Designing a minibinder against hydrophobic surface binding protein A

The surface this binder covers is mostly helical, a strip of leucine, isoleucine and phenylalanine side chains running into a more polar patch of histidine, arginine and lysine. It belongs to hydrophobic surface binding protein A from Aureobasidium, and the sequence shown may be one domain of that protein.

Target: MRLLSTISTLLLSVSTVISASVDDVVNDITVLDQDVQDLTSMVRGYQGGLIAQGPLLLQLTKVHIATRKGGYDASTLPTTPLSESDALRLIEHVNTTLAVDNPIAVDVLKSKKALFDASGTDPFIKAGLQILLDDHLYFSNEVLERTPQDLIAEANQVVDVISNALQGGIAAFS

Starting binder: MKRRRDDDDDFDVSDVEFDEDDSPATIYEKLKKALDEFEERFPPPNDSALRALRELLEAFKELIEKQ

Computed backbone of the complex, before any changes:
Amino acid sequence: MRLLSTISTLLLSVSTVISASVDDVVNDITVLDQDVQDLTSMVRGYQGGLIAQGPLLLQLTKVHIATRKGGYDASTLPTTPLSESDALRLIEHVNTTLAVDNPIAVDVLKSKKALFDASGTDPFIKAGLQILLDDHLYFSNEVLERTPQDLIAEANQVVDVISNALQGGIAAFS
Amino acid sequence: MKRRRDDDDDFDVSDVEFDEDDSPATIYEKLKKALDEFEERFPPPNDSALRALRELLEAFKELIEKQ
Repeated sequence: MRLLSTISTLLLSVSTVISASVDDVVNDITVLDQDVQDLTSMVRGYQGGLIAQGPLLLQLTKVHIATRKGGYDASTLPTTPLSESDALRLIEHVNTTLAVDNPIAVDVLKSKKALFDASGTDPFIKAGLQILLDDHLYFSNEVLERTPQDLIAEANQVVDVISNALQGGIAAFS
Repeated sequence: MKRRRDDDDDFDVSDVEFDEDDSPATIYEKLKKALDEFEERFPPPNDSALRALRELLEAFKELIEKQ
């Protein structure tokens, strides 16, 4: 009886995945914040009418894409926690940009409610805000999964400012 | 870190331009094309929001076409 000893060659396929950097995610937040501010500016100029809502839906689409891009980049970061300084960079950047500008965008939308009432499109505004809330929660969850445990409470405070603003808008257009 | 030749920061919906004469159908098709291109490059893991956005845009197009 012959014992055959076989050495299997293990092929290690190393995927050359290009991870985003923390600088990339910081930039994604900046781009997203500009898109939110542009939405605010467009809503401020909105004077009513159904067709004039088309540009607002375009801008909502840009905000959606920018938020998903940021979440995708964050998802490529290692799941070992970020350093304290990198996590604080992201938290503070959100706190000074998106956490300021999302509530403003929602407040300006609420200020135009009578125009959306007149076009019968409150359900469209509500659906748009729900999409933005879902996007925000996706991006936030990817960052939170990479946030050091001692910074989770601080990160959630900033996330909640944005979630609460979007939820307030959803309620107003319900 | 140096990125590959196809850099992710090239993706931008700002290339989607609306002419003042664009019909609602043209606006919808431009947005749909931008979303299709984005989704191909950044496939979502579980993206009910993207489906909802496509449905919202189509419902808006249908509403305008009934004007």

Every structure and binding verdict here comes from computation, not experiment.

The 67-residue binder starts with two helices against the target. On helix 1, L31, L35 and F38 cover a stretch from target L58 to K69. On helix 2, L53 meets target T61, H64 and I131, while F60 lies among target L50, Q53, G54, L57 and F124. Each variant is built on the best design so far, the incumbent, and compared with it. Residues belong to the binder unless marked as the target's.

1. For L50T, the predicted call is greatly enhanced binding. On helix 2, leucine rests against target H64, whereas threonine hydrogen-bonds to it. A small hydroxyl-bearing side chain probably suits this polar neighbour better than plain hydrocarbon does. This variant becomes the incumbent.

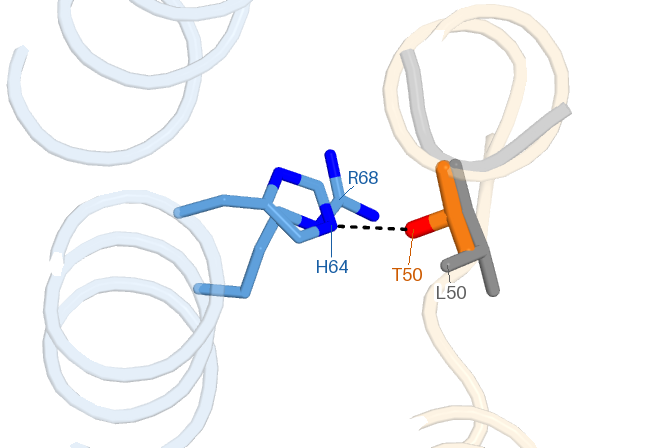
L50T beside target H64 and R68, with the old side chain gray, the new one orange and target residues blue. Only one of the repeated predictions is pictured each time, with dashes for its possible hydrogen bonds; the discussion ignores those that don't recur across predictions.

2. The E62K variant is thought to leave the binder about as able to bind as before. Neither side chain at this helix 2 position keeps contact with the target, which may explain why reversing the charge matters little. Some packing appears elsewhere, but the incumbent stays.

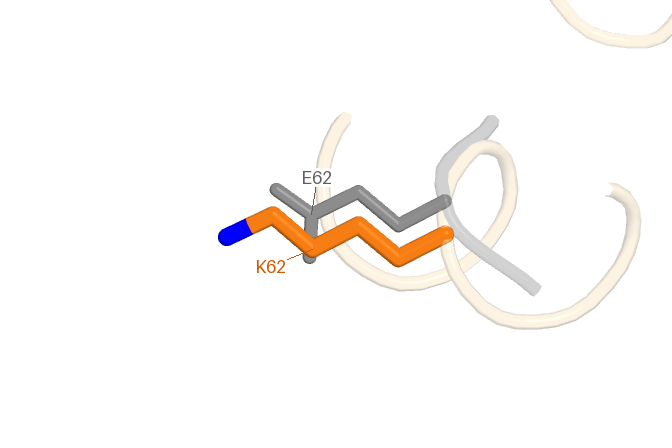
E62K, with no target residue near enough to draw.

3. Variant L35P/A49M/F60I/I64L shows a large computed loss in affinity and is dropped. It cannot be placed reliably on the target, so only the old contacts offer clues. Proline may disrupt helix 1 where L35 met target T61 and I65, and isoleucine may underfill the site of F60.

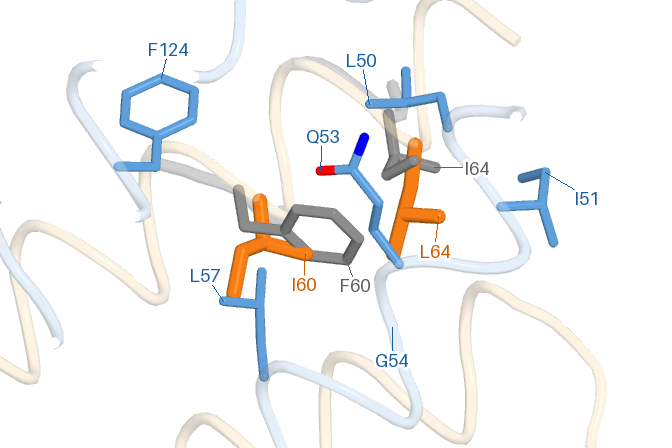
F60I and I64L with target L50, I51, Q53, G54, L57 and F124.

4. The model suggests that P44H/A52V/A59F/F60I leaves affinity far lower than before, and the incumbent stands. Again no trustworthy complex emerges. A52 and A59 lay against target I131 and F124 respectively, where larger side chains could crowd the interface. F60I, shared with variant 3, is a suspect but is not tested alone.

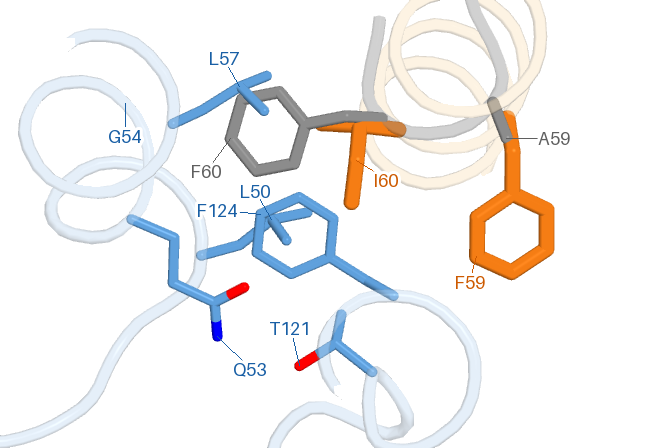
F60I and A59F with target L50, Q53, G54, L57, T121 and F124.

5. With P45F/N46R/A49V applied, binding is presumably reduced. In the loop between the helices, F45 reaches target R68, Y72 and Y138, where the incumbent's proline has no lasting contact. V49 settles against target I131 and D134, which alanine only grazed, and R46 stays free. F38 loses target K69, but the contacts do not clearly explain the decline. The set is discarded.

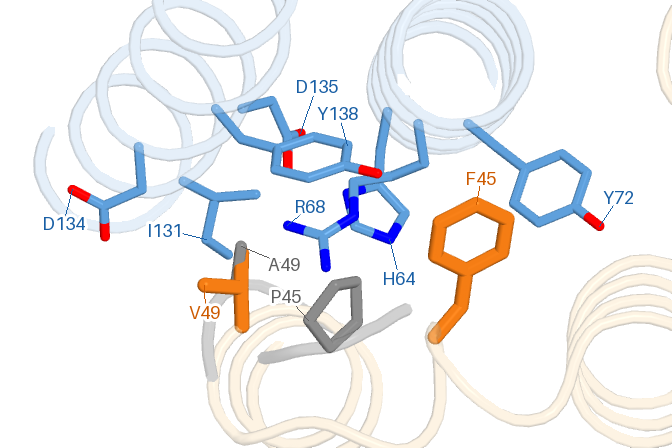
A49V and P45F with target H64, R68, Y72, I131, D134, D135 and Y138.

6. Variant F18L/P45Q/A59V/I64V yields a predicted affinity gain. Loop residue L18 keeps phenylalanine's contact with target L58 and adds target P55. V64 retains target L50 but gives up target I51, and neither Q45 nor V59 engages steadily. Elsewhere, P24 and I27 gain packing and V16 makes a backbone hydrogen bond to target K62. The benefit may lie in the overall fit, and all four mutations carry forward.

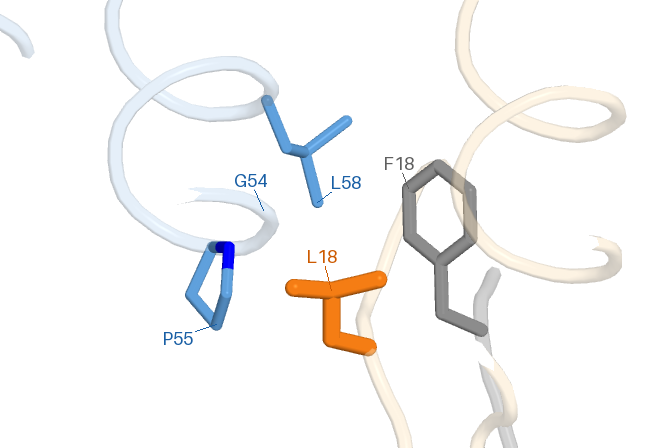
F18L with target G54, P55 and L58.

7. For D9F/L31F/F42A, the prediction is sharply reduced binding. A42 surrenders the contacts of F42 with target K69 and Y72, which the previously free position 9 takes up. On helix 1, F31 keeps target L57 and L58 but trades target T61 for G54, perhaps because a ring fits poorly there. None of these mutations is kept.

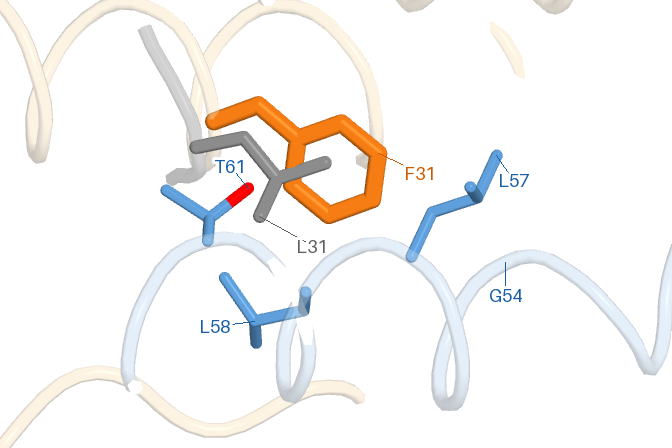
L31F with target G54, L57, L58 and T61.

8. The A49S variant is expected to bind about as well as the incumbent, which stays. Alanine only brushes the target here, while serine hydrogen-bonds to target D135. The new bond may merely repay the cost of taking water away from both groups.

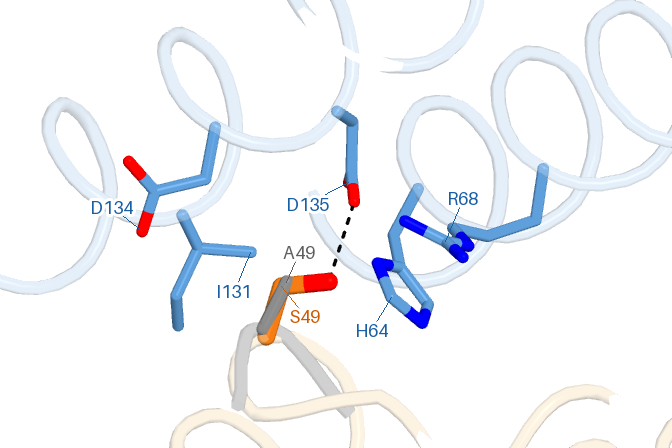
A49S with target H64, R68, I131, D134 and D135.

9. Variant R3E/D47I, modelled against the target, loses affinity and is set aside. Position 3 goes from no regular contact to a glancing one with target V17. Isoleucine removes the packing and salt bridge between loop residue D47 and target R68. That loss plausibly outweighs relief from the like charge of target D135, though the two mutations are not separated.

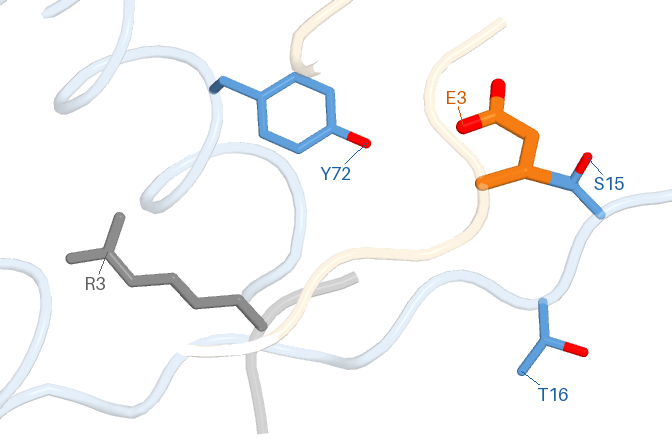
R3E, with the old binder laid onto the new pose and target S15, T16 and Y72 drawn.

10. The model suggests that F38M/F60W leaves affinity higher than before. Flexible M38 keeps target I65 and R68 while exchanging target K69 for H64. W60 preserves phenylalanine's packing, adds target I51 and hydrogen-bonds to the backbone of target L50, as its ring NH allows. T50 also gains a hydrogen bond to target R68. Either mutation could be responsible, and both enter the incumbent.

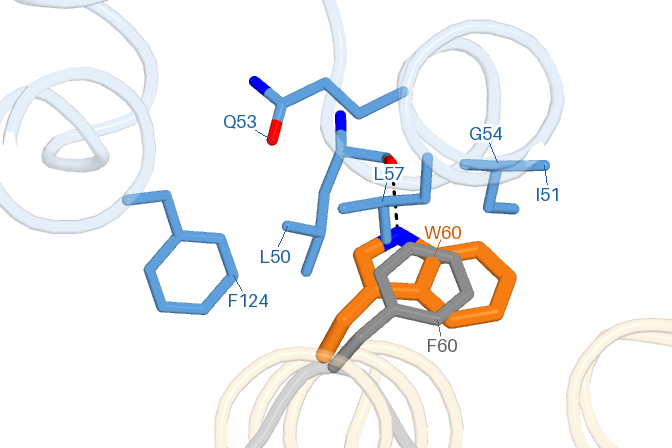
F60W with target L50, I51, Q53, G54, L57 and F124.

11. With D9F applied, predicted binding is roughly maintained, and the incumbent is unchanged. Neither loop side chain holds on to the target, and V16 loses its backbone bond to target K62 at little apparent cost. This hints that D9F was not the main trouble in variant 7, although the background now differs.

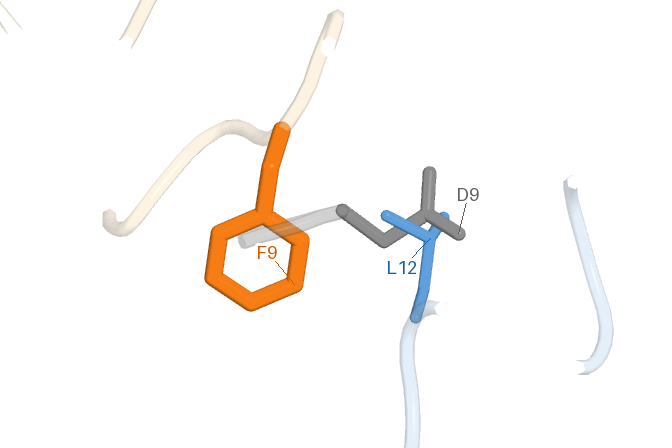
D9F, with the old binder laid onto the new pose and target L12 drawn.

12. Variant L31Y gives a predicted affinity loss and is dropped. Tyrosine still lies against target L57 and L58 and adds hydrogen bonds to the backbone of target G54 and L58. Like F31 earlier, however, it loses target T61. Leucine's shape seems to suit this site better than an aromatic ring does.

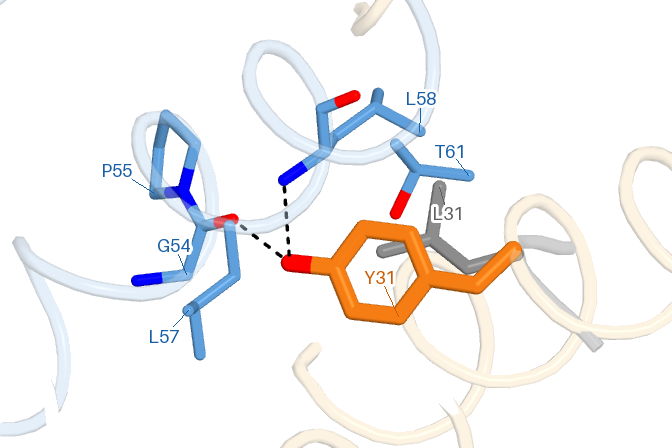
L31Y with target G54, P55, L57, L58 and T61.

13. For F42A/N46L/W60F, the predicted call is enhanced binding. Position 42 leaves target K69 and Y72 for target I65. Where asparagine only skimmed target R68, L46 lies against target R68 and K69, whose long side chains offer hydrocarbon surface. F60 gives up tryptophan's hydrogen bond and touches target L50, Q53 and F124. The whole binder shifts: R3 meets target N27, and target K62 gains a salt bridge from D10 and a backbone hydrogen bond from F11 in place of V16. This reseating may explain the gain, and all three mutations carry forward.

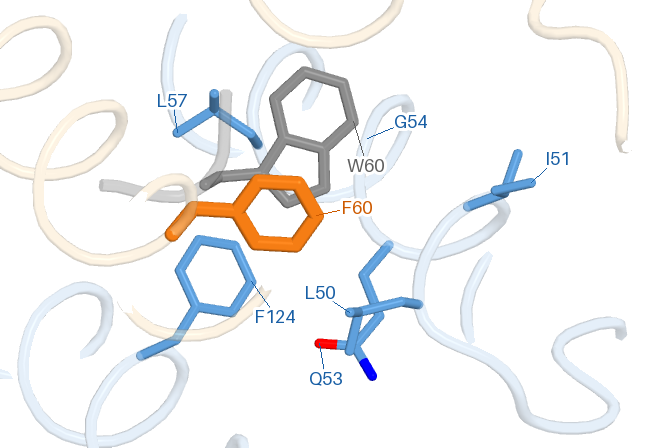
W60F with target L50, I51, Q53, G54, L57 and F124.

14. The L46W variant is modelled as less able to bind, so leucine stays. Tryptophan touches the same target R68 and K69, but the binder moves and loses the new contacts of R3, D10 and F11. Extra bulk here probably disturbs the fit elsewhere.

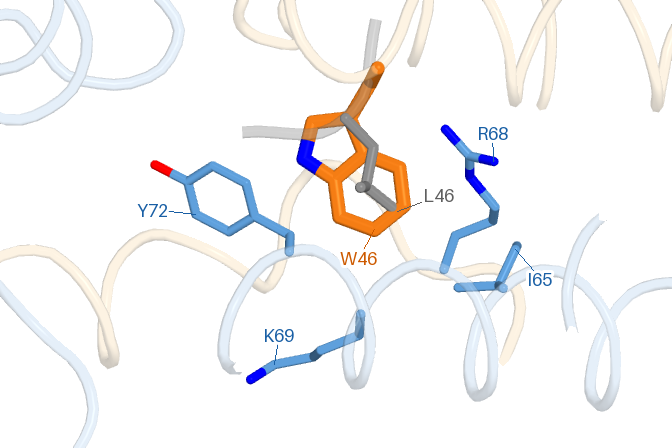
L46W with target I65, R68, K69 and Y72.

15. Variant R3K/R5K/L46E shows a large computed loss in affinity and is discarded. R3 had touched target N27, and R5 had packed against target V31 and paired with target D35. Neither lysine keeps these contacts, despite the conserved charge. E46 lets go of target R68 and K69, although its charge complements theirs. The binder shifts too, and blame cannot be assigned to one mutation.

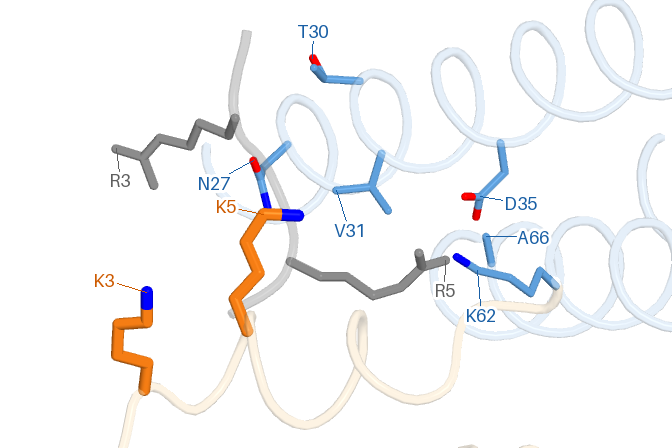
R5K and R3K with target N27, T30, V31, D35, K62 and A66.

16. The model suggests that D19H/A49L/L57Q/V64L leaves affinity much lower than before. L49 keeps target I65 but loses alanine's backbone hydrogen bond to target H64. Polar Q57 scarcely reaches target L57, which leucine covered. Positions 19 and 64 keep their contacts, so the other two are likelier causes. The incumbent stands.

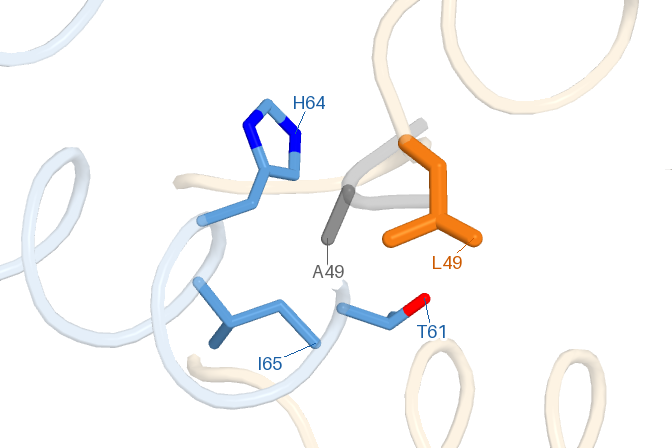
A49L with target T61, H64 and I65.

The best design overall is variant 13, predicted to bind far better than the start, with a confidently modelled interface. It carries F18L/F38M/F42A/P45Q/N46L/L50T/A59V/I64V.

Final binder: MKRRRDDDDDFDVSDVELDEDDSPATIYEKLKKALDEMEERAPPQLDSATRALRELLEVFKELVEKQ

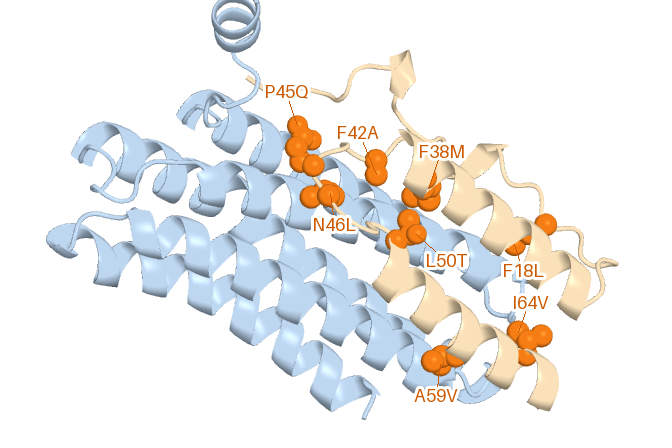
The final complex, with the target pale blue, the binder pale orange and side chains that differ from the start as orange spheres.

The predictions favor a hydrophobic face on both helices. L31, L35 and M38 cover the area around target L58 and T61, while L53, L56 and L57 cover target L57, F124 and I131 between them. Position 60 appears to want an aromatic ring beside target L50 and F124. Threonine at 50 gives the clearest single gain, though its hydrogen bonds are not evident in the final pose.

In the loops, the favored combination has alanine at 42 and 49, leucine at 46 against target R68 and K69, arginines at 3 and 5 near target N27 and D35, and D10 paired with target K62. The predictions disfavor aromatics at 31 and tryptophan at 46. Less certainly, since these come only in combinations, they disfavor proline at 35, isoleucine at 47 or 60, glutamate at 46, larger hydrophobic residues at 49 and glutamine at 57. An added contact is worth judging by what it costs across the rest of the interface.